# Changes to a minibinder against a bacterial DUF7336 domain-containing protein

The target was a bacterial DUF7336 domain-containing protein.

Target sequence: MNKVYTLSHKHTFEDEHIDEKLIGVFSSKDEALNELENYKKLEGFRDYLGGFYIQECVIDKIDNSVLNELIKTLQSDLLA

Starting binder sequence: MSEEITRRLRRRFAKVWERVIRRRIARQFPGFSPGAQEAIFRIYEGQFDETFEPVARTFDRLYSDRELDRLLS

A model of the two together, with the target as the first chain:
Amino acid sequence: MNKVYTLSHKHTFEDEHIDEKLIGVFSSKDEALNELENYKKLEGFRDYLGGFYIQECVIDKIDNSVLNELIKTLQSDLLA
Amino acid sequence: MSEEITRRLRRRFAKVWERVIRRRIARQFPGFSPGAQEAIFRIYEGQFDETFEPVARTFDRLYSDRELDRLLS
């Protein structure tokens, strides 16, 4: 199972509109936490530290549809 | 299928793999920066060997070593 970790920042304003930004995608939680520490220092973020969150996401496995595309593409390349 | 033919097929497959996987990442994550898409690509690289195995079996069924040697030349 392949996993990535997203780092995001969410800020809800008084008029209830939401500003949400995807900061980055990382292969480990430690890398995401490292970048969070860097972003804590930045103007626009340092006053809203409670907005940071990290999510674990499963990325798509390579299934039969992907395999078929890979096979067809390789055949086409070799026969050209 | 000989070990030399397999190695050559794997090398050509790696180029196709990169092209197809990067295109699929771009479709799945259209709002992600190039750096974020590259991070996802590096995760997919962990699936390369298990993906090559069935591709190699398919080519072994479809072509003789002589035909593969010609196609891979």

All structures and effects on binding described here were computed, and are plausible estimates rather than measurements.

## Trial 1: Ile43Met, Leu62Met, Tyr63Phe and Leu71Met

For predicted binding, the binder changes Ile43Met, Leu62Met, Tyr63Phe and Leu71Met were together inconsequential, and the starting design remained the current lead. Ile43, in the second helix, had rested on target Asn2, Val4 and Ser27, whereas methionine lay against Val4 and Ile59. Phe63 replaced a hydrogen bond to target Gln75 with packing, position 62 still only grazed that glutamine, and Met71 reached target Leu79 as well as Leu78. Contacts lost at target Leu22 and Val25 may have offset the gains.

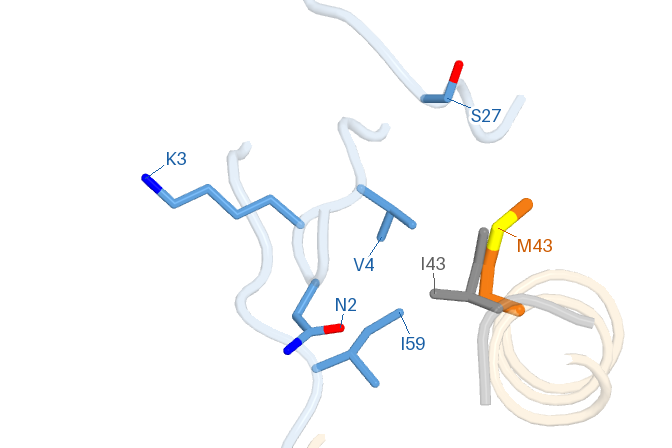
Ile43Met, with the old side chain in gray, the new one in orange, and target residues including Asn2, Val4, Ser27 and Ile59 in blue. The close-ups each come from a single predicted structure, whose polar contacts are dashed; the text follows the consensus of the predictions, so the two can differ.

## Trial 2: Ile43Arg

Ile43Arg was predicted to be neutral for binding relative to the current lead, and was not kept. Like methionine, arginine left target Asn2 and Ser27 and lay against Val4 and Ile59. The hydrocarbon portion of its side chain presumably stood in adequately for isoleucine.

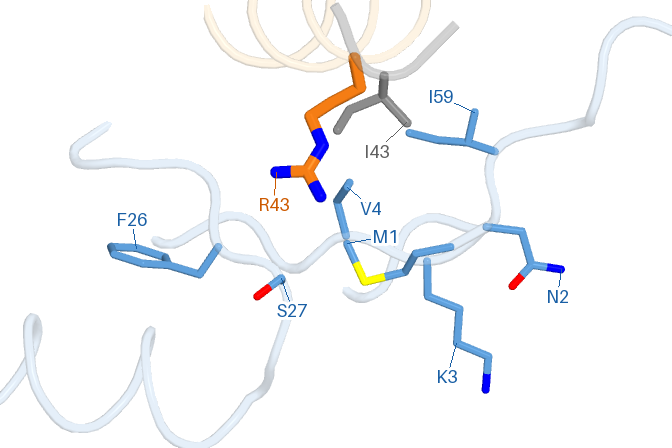
Ile43Arg beside target Asn2, Val4, Ser27 and Ile59.

## Trial 3: Phe29Tyr and Ile43Arg

Introduced together, Phe29Tyr and Ile43Arg tightened predicted binding, and this design became the current lead. In the binder's loop, Phe29 had made no stable contact, but tyrosine packed against target Cys57 and hydrogen-bonded to the backbone of Val58. Arg43 touched target Ile59 and bonded to the backbone of Val25. Because Ile43Arg alone had been neutral, the gain probably depended on the new tyrosine hydroxyl, either by itself or in concert with the arginine.

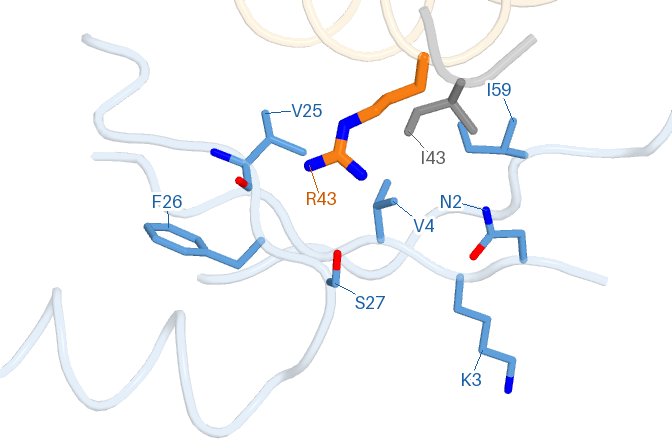
Ile43Arg with target Val4, Val25, Ser27 and Ile59.

## Trial 4: Arg43Lys

The Arg43Lys variant underperformed the current lead in predicted binding and was set aside. Lysine preserved the positive charge and the contact with target Ile59, but lost the hydrogen bond to the Val25 backbone. Charge alone therefore seemed insufficient, and the reach and geometry of the guanidinium group may have mattered.

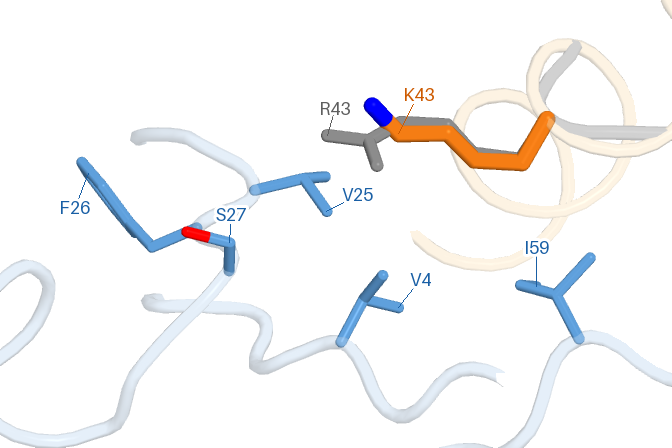
Arg43Lys near target Val4, Val25 and Ile59.

## Trial 5: Arg19His, Arg23Ala, Tyr29His and Val55Lys

Applied to the current lead, Arg19His, Arg23Ala, Tyr29His and Val55Lys strongly disfavored modelled binding. The binder's first helix lost salt bridges from Arg19 to target Asp77 and from Arg23 to target Glu69. His29 still touched target Cys57 but no longer bonded to Val58, while Lys55 brought a charged side chain against hydrophobic target Ile71. Any of these could have contributed, and none was retained.

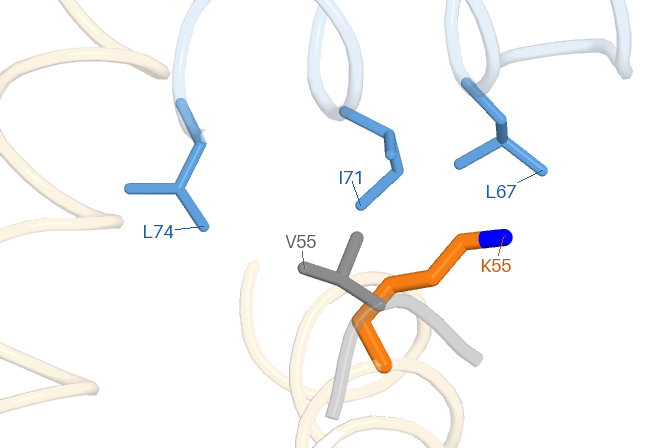
Val55Lys facing target Leu67, Ile71 and Leu74.

## Trial 6: Arg43Trp

For predicted binding, Arg43Trp was harmful, so arginine stayed. The indole covered target Val4, Val25 and Ile59, but did not reproduce the hydrogen bond to the Val25 backbone. Broader hydrophobic contact apparently could not make up for what arginine supplied in this design.

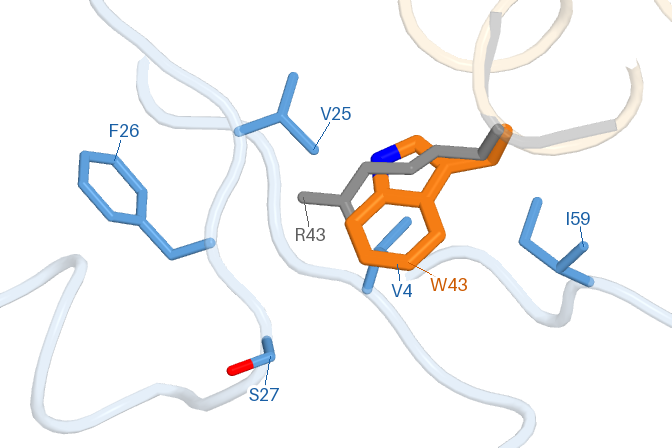
Arg43Trp alongside target Val4, Val25 and Ile59.

## Trial 7: Thr51Phe

Thr51Phe was expected to be severely detrimental to binding relative to the current lead, and was discarded. Threonine had only brushed the target, whereas phenylalanine pressed against its Ile62, Val66 and Leu70. At the same time, binder Trp17 and Tyr44 both lost target Ile62, and binder Gln47 lost its bond to the target's Asp60 backbone. The large ring probably made room for itself by displacing more useful contacts.

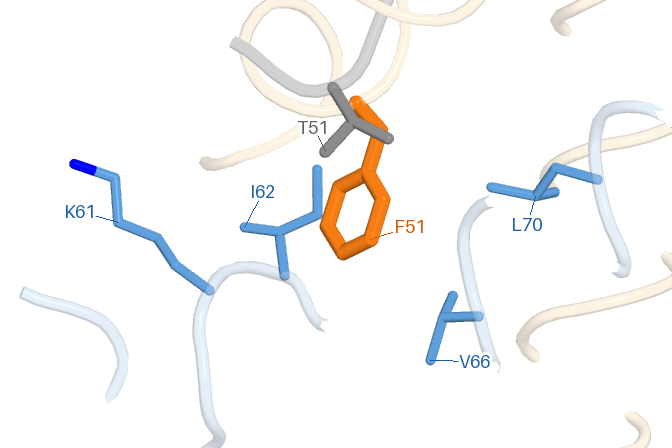
Thr51Phe, with the old binder superimposed on the new pose, near target Lys61, Ile62, Val66 and Leu70.

## Trial 8: Tyr44Asn and Tyr63Arg

Built into the current lead, Tyr44Asn and Tyr63Arg greatly loosened computed binding and were not kept. Tyr44 had stretched across target Ile59, Asp60 and Ile62 and bonded to the Asp60 backbone; the shorter asparagine reached only Ile59. Arg63 gave up the tyrosine's hydrogen bond to target Gln75. The more extensive loss at position 44 was the likelier cause, although neither change was tested alone.

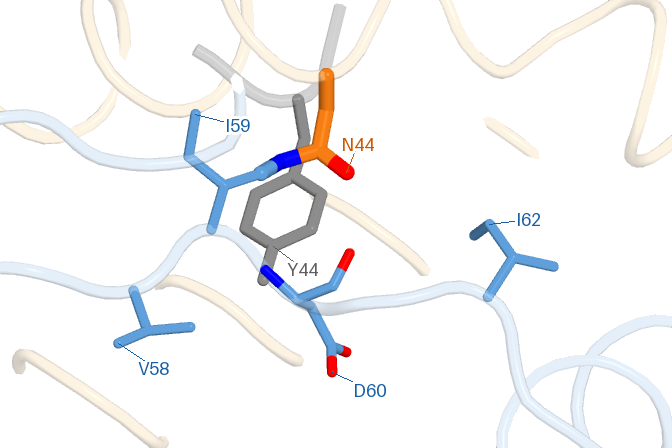
Tyr44Asn opposite target Val58, Ile59, Asp60 and Ile62.

## Trial 9: Arg12Ile, Trp17Phe, Ile21Phe and Arg43Lys

The set comprising Arg12Ile, Trp17Phe, Ile21Phe and Arg43Lys fell short of the current lead in predicted binding. Ile12 touched target Leu74 in addition to Leu78, Phe17 kept target Ile62, and Phe21 turned a marginal contact into packing against target Ile62, Val66 and Leu70. However, Lys43 again lacked the bond to target Val25, and binder Tyr44 parted from target Ile62. Since Arg43Lys had been unfavorable alone, the effect of the other changes remained unresolved.

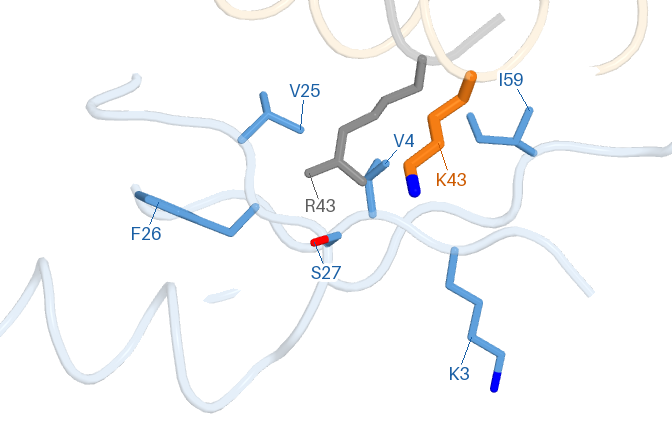
Arg43Lys among target Lys3, Val4, Val25 and Ile59.

## Trial 10: Ile21Tyr and Phe32Arg

Applied to the current lead, Ile21Tyr and Phe32Arg disfavored predicted binding and were dropped. Tyr21 settled against target Val66. Arg32 exchanged the phenylalanine's contact with target Cys57 for hydrogen bonds to Gln55 and the Glu56 backbone. Such bonds compete with water, and may have counted for less than the accompanying withdrawal of binder Trp17 and Tyr44 from target Ile62.

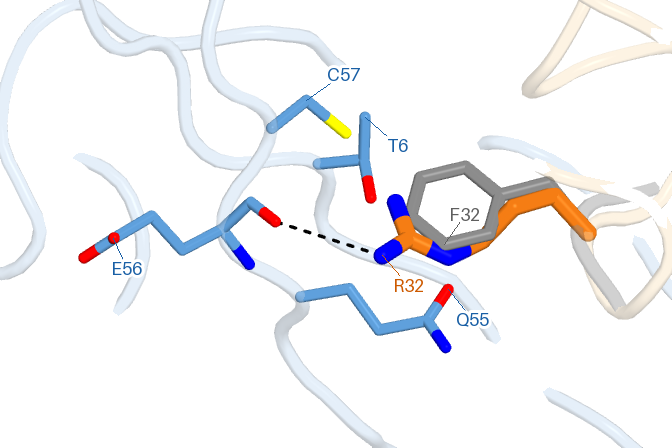
Phe32Arg with target Thr6, Gln55, Glu56 and Cys57.

## Trial 11: Gly35Leu

For modelled binding, Gly35Leu made little difference, and the current lead stood. Glycine, near the start of the binder's second helix, had scarcely reached target Leu22. Leucine packed against it without altering other contacts, which suggested that this site had room for a side chain but offered little reward.

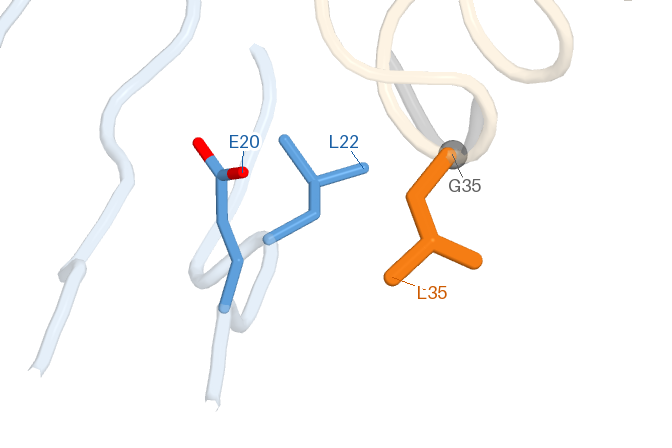
Gly35Leu next to target Glu20 and Leu22.

## Trial 12: Phe32Tyr

Phe32Tyr was predicted to be detrimental to binding relative to the current lead, and was not adopted. The ring stayed against target Gln55 and Cys57, and a hydrogen bond to the Glu56 backbone was added. With nothing visibly lost, the contacts did not explain the decline.

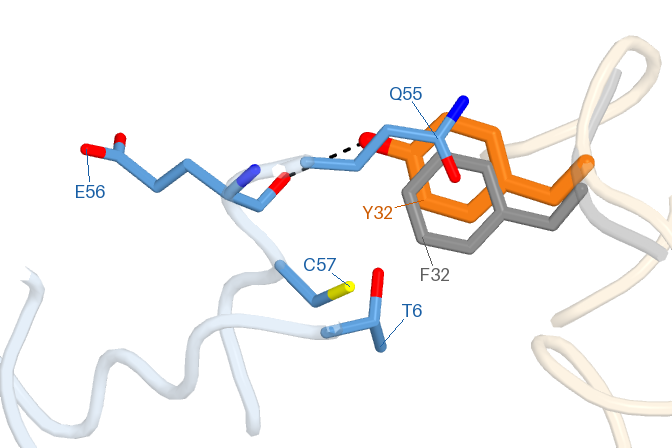
Phe32Tyr beside target Thr6, Gln55, Glu56 and Cys57.

## Trial 13: Phe32Leu

Introduced into the current lead, Phe32Leu tightened predicted binding and was carried forward with Tyr29 and Arg43. Leucine kept target Gln55 and relinquished Cys57, but other binder residues gained contacts. Tyr29 reached target Gln55, the Gly31 backbone bonded to target Tyr53, and Ile40 met target Thr6. A smaller, still hydrophobic side chain may have let the loop settle more closely onto the target's strands.

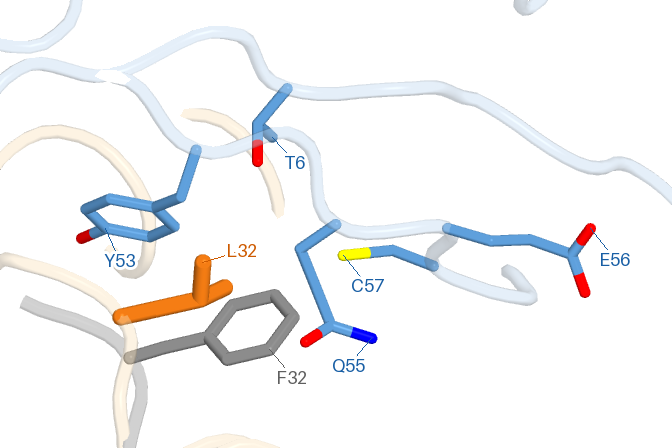
Phe32Leu with target Thr6, Tyr53, Gln55 and Cys57.

## Trial 14: Arg19Tyr, Leu32Thr, Arg43Phe and Gln47Asp

The combination of Arg19Tyr, Leu32Thr, Arg43Phe and Gln47Asp trailed the current lead by a wide margin in computed binding. Tyr19 could not form the salt bridge to target Asp77. Gln47 had bonded to the backbone of target Asp60 and Ile62, but aspartate, shorter and without a side-chain donor, hardly touched that loop. These losses plausibly outweighed the new bond from Thr32 to target Gln55 and the spread of Phe43 onto target Val4 and Val25.

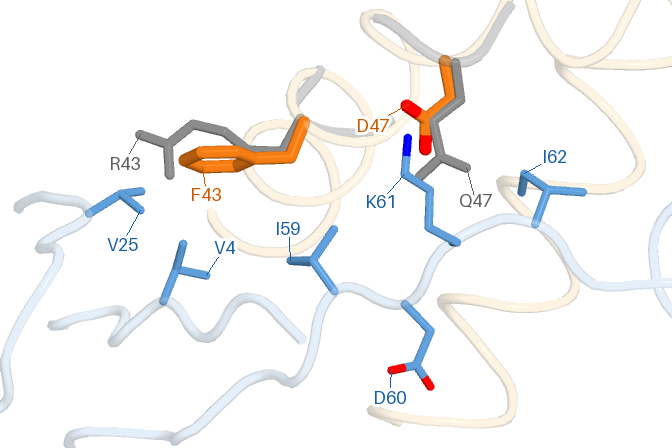
Arg43Phe and Gln47Asp near target Val4, Val25, Ile59, Asp60, Lys61 and Ile62.

## Trial 15: Tyr29His, Pro30Gly, Arg43Ala and Pro54Gln

Applied to the current lead, Tyr29His, Pro30Gly, Arg43Ala and Pro54Gln heavily disfavored predicted binding and were discarded. His29 lost the tyrosine's hold on target Gln55, Cys57 and Val58, and binder Gly31, Leu32 and Ser33 also shed contacts. Position 30 made no stable contact in either form, though glycine may have made the loop more flexible. Ala43 still touched target Ile59 and Gln54 still touched target Leu67, so disruption of the loop seemed the likeliest explanation.

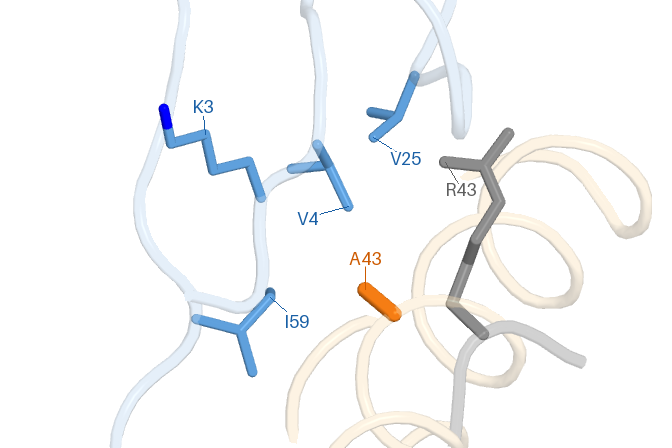
Arg43Ala facing target Lys3, Val4, Val25 and Ile59.

## Trial 16: Arg19Lys, Val20Ile, Glu50Gln and Phe59Arg

For predicted binding, Arg19Lys, Val20Ile, Glu50Gln and Phe59Arg were together very harmful, leaving the current lead in place. Lys19 failed to maintain the salt bridge to target Asp77, Gln50 lost the one to target Lys61, and Ile20 no longer met target Thr73. Phe59 had covered target Leu74, Gln75 and Leu78, a largely nonpolar patch on which arginine found no stable footing. Both charge pairing and hydrophobic packing therefore suffered, and their shares could not be separated.

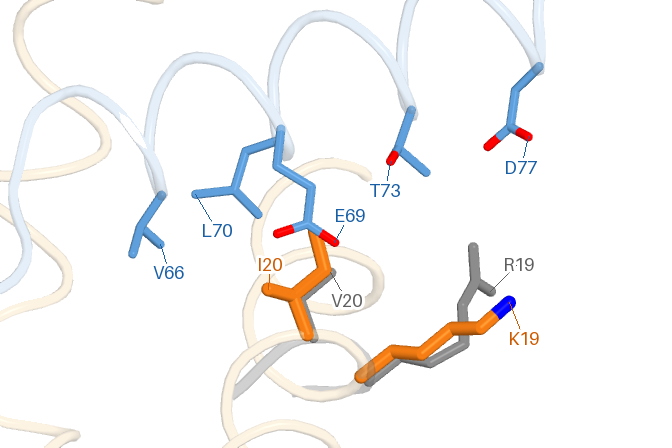
Val20Ile and Arg19Lys along target Val66, Glu69, Leu70, Thr73 and Asp77.

## Trial 17: Val16Thr, Arg23Tyr, Thr51Val and Tyr63Ser

Val16Thr, Arg23Tyr, Thr51Val and Tyr63Ser were jointly predicted to benefit binding relative to the current lead, and all were kept. Thr16 left target Leu70 but stayed against Thr73 and Leu74 and added a hydrogen bond to Asp77. Val51 packed against target Ile62, which threonine had only grazed, without dislodging binder Trp17 or Tyr44. These changes of polarity at nearly constant size may have outweighed the loss of the Arg23 salt bridge to target Glu69 and the Tyr63 bond to target Gln75, but none was isolated.

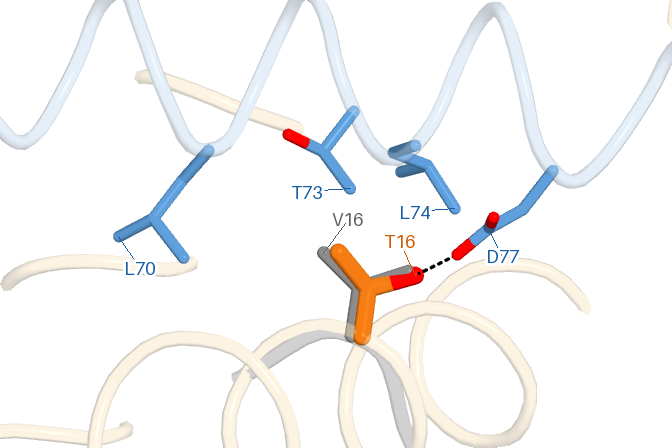
Val16Thr beside target Leu70, Thr73, Leu74 and Asp77.

## The final design

The best design carried Val16Thr, Arg23Tyr, Phe29Tyr, Phe32Leu, Ile43Arg, Thr51Val and Tyr63Ser. Its predicted binding was far better than that of the starting design, and its interface was modelled with confidence.

Final binder sequence: MSEEITRRLRRRFAKTWERVIRYRIARQYPGLSPGAQEAIFRRYEGQFDEVFEPVARTFDRLSSDRELDRLLS

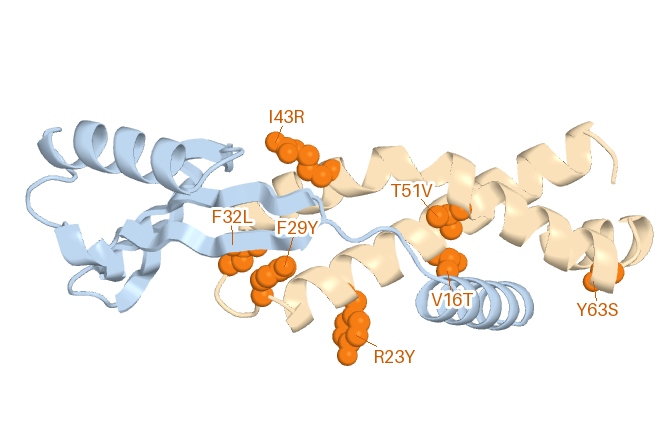
The final complex, with the target in pale blue, the binder in pale orange, and side chains that differ from the start as orange spheres.

## What the predictions favored

Along the target's helix, the predictions favored hydrophobic cover bordered by polar contacts. Binder Phe13, Trp17, Val20 and Phe59 between them covered target Leu70, Leu74 and Leu78, while binder Arg12, Thr16 and Arg19 engaged target Asp77, and binder Arg24 paired with target Glu69. Every design lacking Arg19 fared far worse, although each carried other changes, as did those with positive charges at binder positions 55 or 59. The contacts of binder Arg23 and Tyr63 appeared dispensable.

From target Val58 to Ile62, the preferred side chains both packed and bonded to the backbone, as binder Tyr29, Tyr44 and Gln47 did. Shortening any of them accompanied a large predicted loss, again always in combination. Once Tyr29 was present, arginine served better at binder position 43 than lysine or tryptophan, although its bond to target Val25 did not persist in the final design.

Elsewhere, modest size was favored: leucine at binder position 32 over phenylalanine or tyrosine, and a small residue such as valine at position 51. The predictions argued against bulk that drew binder Trp17 and Tyr44 away from target Ile62, and against assuming that an extra contact or hydrogen bond would by itself improve a design.